The surface this nanobody covered was a stretch of loops and neighbouring helices, rich in methionines and aromatic side chains, on a flavodoxin-like domain-containing protein from Thermotogota. Every structure and outcome you will hear about was computed, and none has been tested at the bench.

Here is the target, possibly one domain of the full protein: MKTCILYAGKYGTTEHIAKMIQSKLGNDAVLINLTDQKKPDISAAERVVIGSGVYMGKARKEVRHFCKTRASELSSKRTALYLCCMENVEAEVEKYFQKAFPEAVLSKAIVHRRFPGALVRSQKEGWMTRAMFERMRQTNAERKEPVEQWVAAFVETITR

And here is the starting nanobody: QVQLQESGGGLVQAGGSLRLSCAASGGTFIPDVMGWFRQAPGKEREFVAASIRIIDTTYYADSVRGRFTISRDNAKNTVYLEMNSLKPEDTAVYYCAALYFDGDEIDAPDDMDFWGQGTQVTVSS

Modelled complex:
Amino acid sequence: MKTCILYAGKYGTTEHIAKMIQSKLGNDAVLINLTDQKKPDISAAERVVIGSGVYMGKARKEVRHFCKTRASELSSKRTALYLCCMENVEAEVEKYFQKAFPEAVLSKAIVHRRFPGALVRSQKEGWMTRAMFERMRQTNAERKEPVEQWVAAFVETITR
Amino acid sequence: QVQLQESGGGLVQAGGSLRLSCAASGGTFIPDVMGWFRQAPGKEREFVAASIRIIDTTYYADSVRGRFTISRDNAKNTVYLEMNSLKPEDTAVYYCAALYFDGDEIDAPDDMDFWGQGTQVTVSS
């Protein structure tokens, strides 16, 4: 089954998850970064995966625009959605999905899943003290979120 | 957008107490970080306290630890700063600030996303 994996942004968690999904789907999966290709040709794809990071409850602009303008085309395809965010409370994550994707896209998706965001140490000085940053990093690590297992389950769901 | 409105500032004698409030409005989602900064005349703005919702933790500058308490009411999208044992050195404009993390590229932020207009706290001798 031909698959397009659409996402926006470079060198971040969203791209990393997209590459993991592609690796598990194999040769029929193509990565498309909407930052580089704003109007991709998805006519040959039978399945479309759409991923984004979250800021203030919104998906990235490129993803929001694509979903809004291509909603009719997406309705004829098997769609799956993911968001990358540090928030892990299910009720709050569901609010993110409802805000990030048009209802027409979200309601027809086979599955939508949250994956963790990355928290990396900045080398820049700022208002955040070293102790705050280390506690945030430690808390995120202590969650022991099994990203590879979650990606595998997501891929299994969309390939049924 | 997100708007922050401080209240509760005023004039108080040394050793007294004040409670500052900051209500966030205009956004659908609770900020990931809400906190307080202050600026005394002729000085740079400095960190006072922060509540980081996503790890359920609070932080304080050394100068206020043990005297100030930050708290958060998520239902009201409001953060509070309870200031006790106030000193003349605490005299400043107190600014509420808020930050949202970017879930794709979370890093230690250099600055806050949104700022209030500030509320004056004056501690007399």

Numbering runs sequentially along each chain, with no antibody scheme. Each design made one replacement in the baseline, meaning the best binder so far.

We begin in the binder's CDR3 with Y100I. The tyrosine lay against Y55 and M56 in a target loop. The predicted change in binding was a large decrease, and the baseline stayed. No reliable pose emerged, so I cannot describe new contacts, but a short, branched isoleucine probably could not replace the ring's broad face.

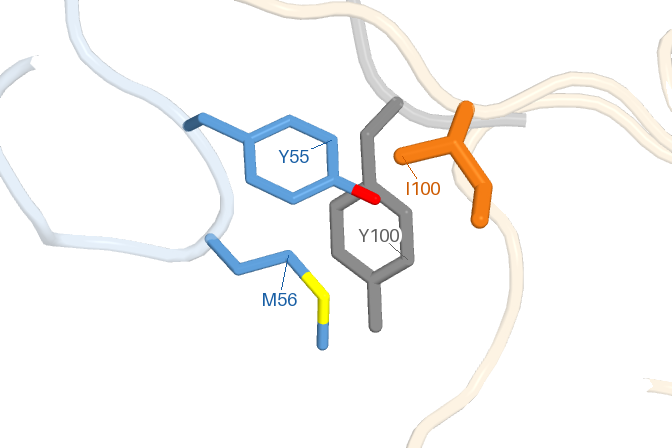
Y100I near target Y55 and M56, with the old side chain in gray, the new one in orange and target residues in blue. These views use one predicted model apiece and draw its polar contacts as dashes; the text goes by what most predictions agree on, which may be fewer bonds.

Further along CDR3 came D107N, at an aspartate that rested on target S122. Under this replacement, predicted affinity held about steady, and the baseline was unchanged. The asparagine only grazed target R121. Apparently the negative charge was contributing little in this setting.

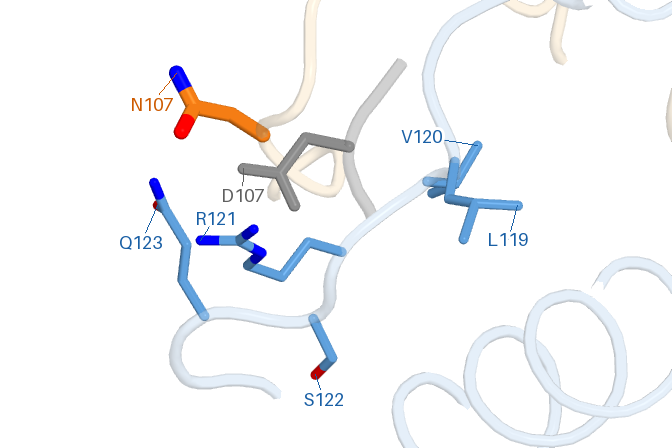
D107N beside the target stretch from L119 to Q123.

Now consider D104Q, also in CDR3. The aspartate sat against target G12 and hydrogen-bonded to the backbone of T13 and T14, as well as to the T14 side chain. Set against the baseline, this design's modelled binding was far inferior, and it was dropped. It could not be placed on the target with confidence. Those threonines begin a helix, where exposed backbone NH groups welcome a carboxylate, and a longer, neutral glutamine would be expected to suit that site poorly.

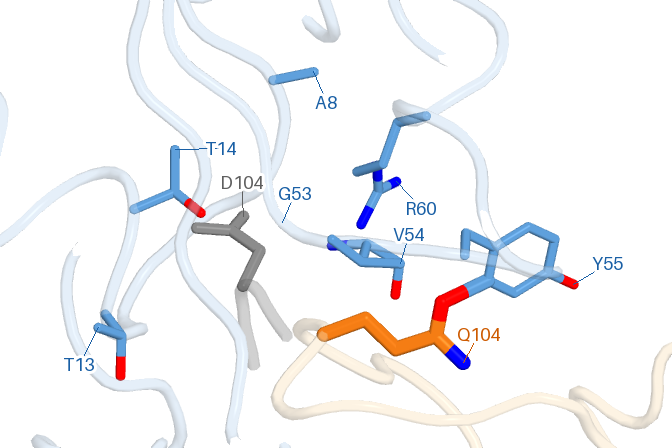
D104Q with target T13, T14, G53, V54, Y55 and R60.

P109V replaced a CDR3 proline nestled against target W127 and M128. With valine there, affinity was expected to decrease, so proline stayed. The valine touched M128 and M132 but missed W127, and the binder shifted. Binder D102 gained a salt bridge to target R60, while binder I52 and A108 lost their hold on target M136 and F133. The rigid proline may have helped set the loop's shape.

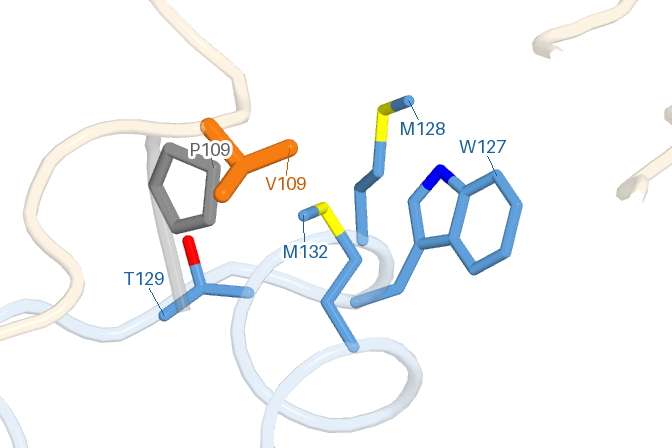
P109V among target W127, M128, T129 and M132.

With I106M, we come to a CDR3 isoleucine that lay along target G117, A118 and L119 and made a backbone hydrogen bond with V120. In this binder, the replacement boosted predicted binding, and the design became the baseline. Methionine reached target G12 and R121, and the backbone bond moved to R121. Perhaps a flexible side chain settled more easily between the two target loops.

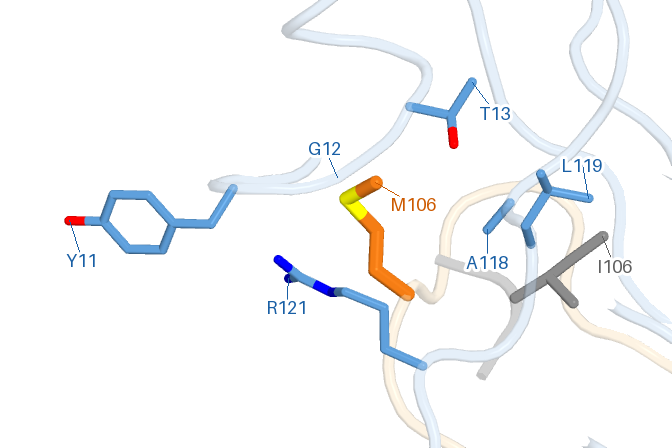
I106M near target G12, T13, A118, L119 and R121, with the old binder laid onto the new pose.

Over in CDR2, I55N replaced an isoleucine that leaned on M136 and T139 of a target helix. The computed change in binding was a steep decrease, and the replacement was discarded. Asparagine did form a hydrogen bond to T139, but the M136 contact was gone. A polar bond was presumably poor compensation for the lost hydrophobic packing.

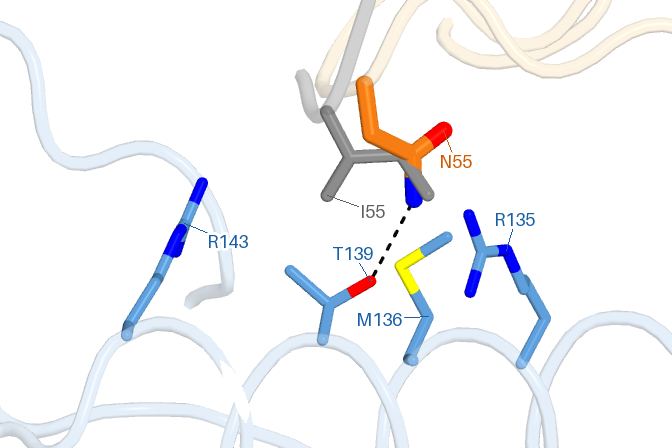
I55N facing target R135, M136, T139 and R143.

D113G removed a CDR3 side chain that hydrogen-bonded to target Y55. Under D113G, predicted affinity went down, so aspartate was retained. Glycine had no lasting contact with the target. The missing bond is the simplest explanation, although glycine may also have loosened the loop.

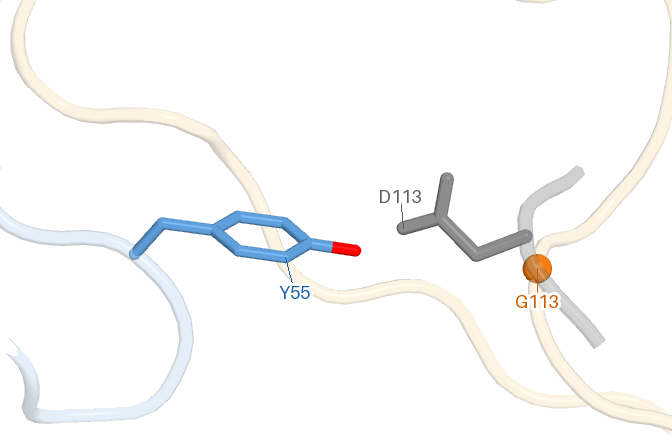
D113G next to target Y55.

D104H returned to the binder aspartate at target G12, T13 and T14, which in this baseline also formed a salt bridge with target R60. Compared with the baseline, the design's predicted binding was much weaker, and it was set aside. The model found no dependable arrangement for the complex. Like glutamine, histidine is larger and lacks the negative charge, so the site probably needed a compact acid.

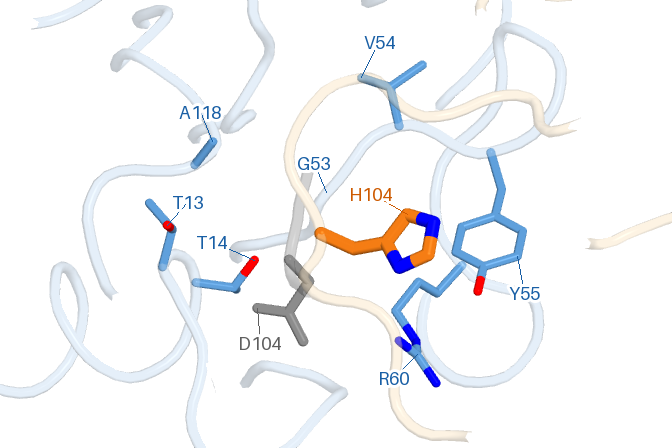
D104H with target T13, T14, G53, V54, Y55, R60 and A118.

In CDR1, F29V replaced a phenylalanine that spanned target G57, K95, Y96 and K99. With this replacement, affinity was expected to increase, and the design took over as the baseline. Valine touched just M56 and G57. Elsewhere, binder V33 met target W127, binder M106 met target L119, and binder A108 hydrogen-bonded to target K124, although binder I52 left target M132. The smaller residue may have let the rest of the nanobody seat better.

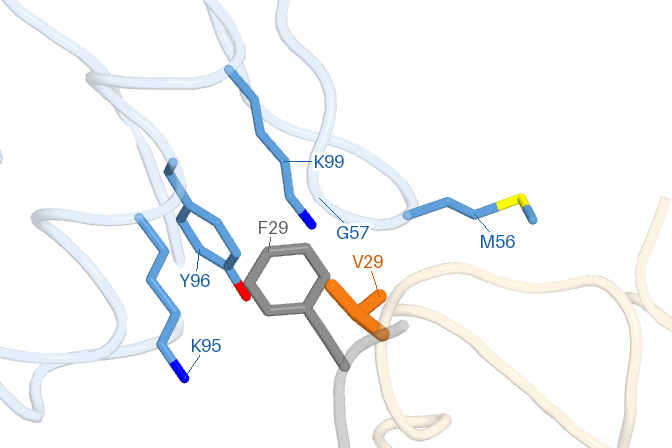
F29V near target M56, G57, K95, Y96 and K99.

Y100P revisited the binder tyrosine lying on target Y55 and M56. In this binder, proline sharply reduced modelled binding, and the baseline stood. The position of the nanobody became uncertain. Proline constrains the backbone, but since isoleucine also fared badly, losing the aromatic ring is the likelier shared cause.

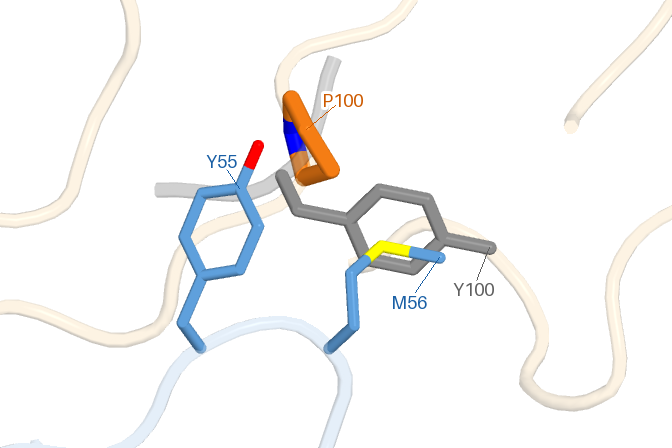
Y100P beside target Y55 and M56.

M106I put isoleucine back into CDR3, where methionine now touched target G12, T13, L119 and V120. The predicted change in binding was essentially none, and methionine stayed. Isoleucine touched G12 and made a backbone hydrogen bond with R121. That should temper our earlier explanation: with valine at binder position 29, either side chain served, so methionine's advantage seemed to depend on context.

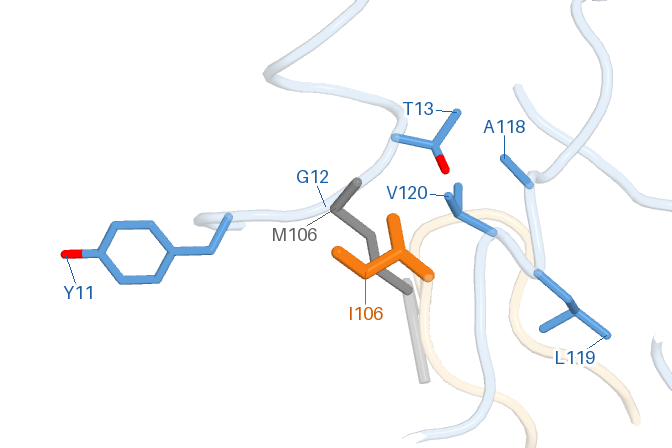
M106I among target Y11, G12, T13, A118, L119 and V120.

Y59N replaced a CDR2 tyrosine resting on target W127 and A131. Under this replacement, computed affinity stayed roughly level, and the baseline was kept. Asparagine hydrogen-bonded to the W127 backbone and touched M132. The pose moved, bringing binder I55 and F101 onto target M136, while binder A108 lost its contacts with target K124 and T129. Gains and losses may simply have cancelled.

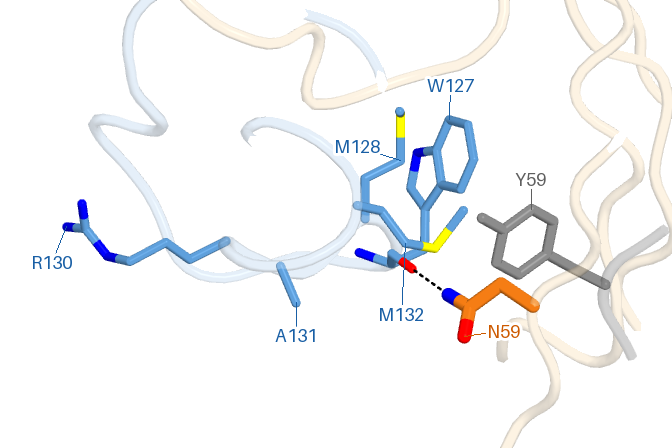
Y59N with target W127, M128, R130, A131 and M132.

Back in CDR3, F101R replaced a phenylalanine that contacted target M86 and M132. Set beside the baseline, the design was inferior in predicted binding and went no further. Arginine kept only M86. Binder I52 and Y59 picked up target M132, but binder V33 and A50 came away from target W127. A charged group was probably a poor match for these methionines.

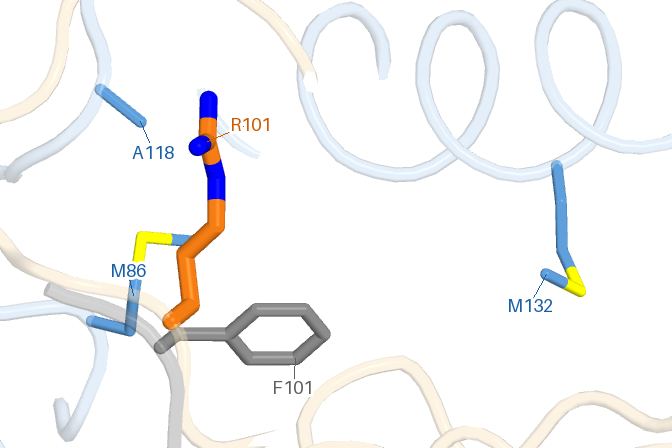
F101R near target M86, A118 and M132.

D110K reversed the charge of a CDR3 aspartate that formed a salt bridge with target K124. With lysine there, affinity was expected to rise, and this became the baseline. The lysine lay against target E125. Binder F37 gained target W127, and binder I52 and I55 gained target M136, while a few contacts disappeared, including binder A108's bond to target K124. The nearby glutamate may have favored a positive charge, but no new salt bridge appeared, and the repacking could have mattered as much.

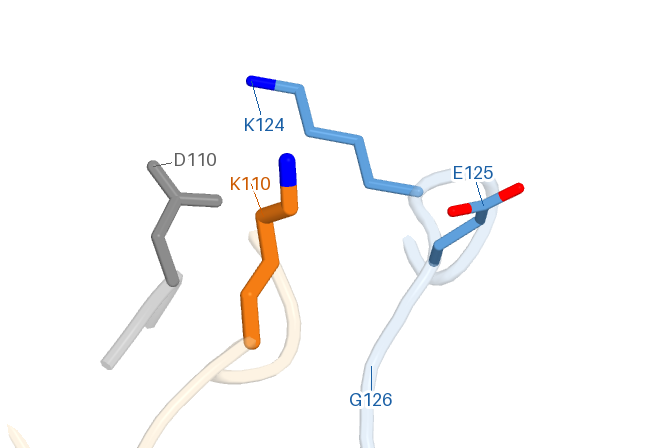
D110K beside target K124, E125 and G126.

M112L replaced a CDR3 methionine that pressed against target W127. In this binder, leucine reduced predicted binding, so methionine was kept. Leucine still touched W127, and binder I52 even gained target M132. The contacts did not explain this loss.

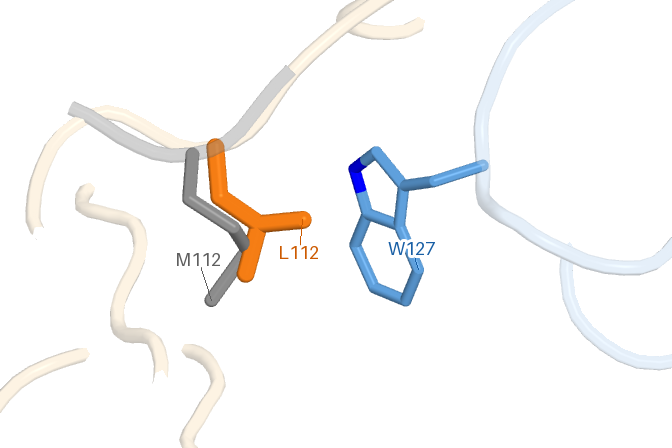
M112L against target W127.

The best design overall therefore carried F29V, I106M and D110K. Its predicted binding was far better than that of the starting nanobody, and its interface was modelled with confidence.

Here is its sequence: QVQLQESGGGLVQAGGSLRLSCAASGGTVIPDVMGWFRQAPGKEREFVAASIRIIDTTYYADSVRGRFTISRDNAKNTVYLEMNSLKPEDTAVYYCAALYFDGDEMDAPKDMDFWGQGTQVTVSS

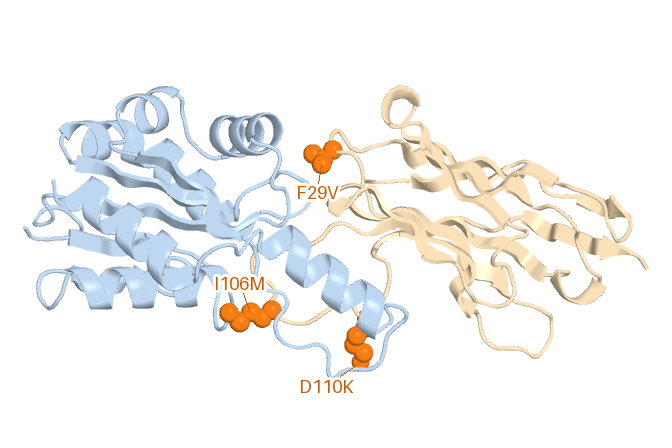
The whole final complex, with the target in pale blue, the binder in pale orange and the side chains of F29V, I106M and D110K as orange spheres.

So what did this target want? Above all, the predictions favored a short acid at binder position 104, against target T13 and T14, an aromatic ring at 100, on target Y55 and M56, and a hydrophobic side chain at 55, on target M136. They also favored binder F101 among the target's methionines, P109 against target M128, and D113 bonded to target Y55. Target W127 was surrounded by binder V33, F37, F47, A50 and M112, and of these only 112 was varied, with methionine preferred to leucine.

Beyond that core, the predictions favored the smaller valine at binder position 29 and lysine at 110, near target E125. Position 106 accepted methionine or isoleucine in the later baseline, and 59 and 107 tolerated asparagine. What they argued against was enlarging and neutralizing binder D104, removing the ring of Y100, stripping D113 to glycine, swapping the proline at 109 for valine, or putting polar or charged groups at 55 and 101, where the target offered methionines.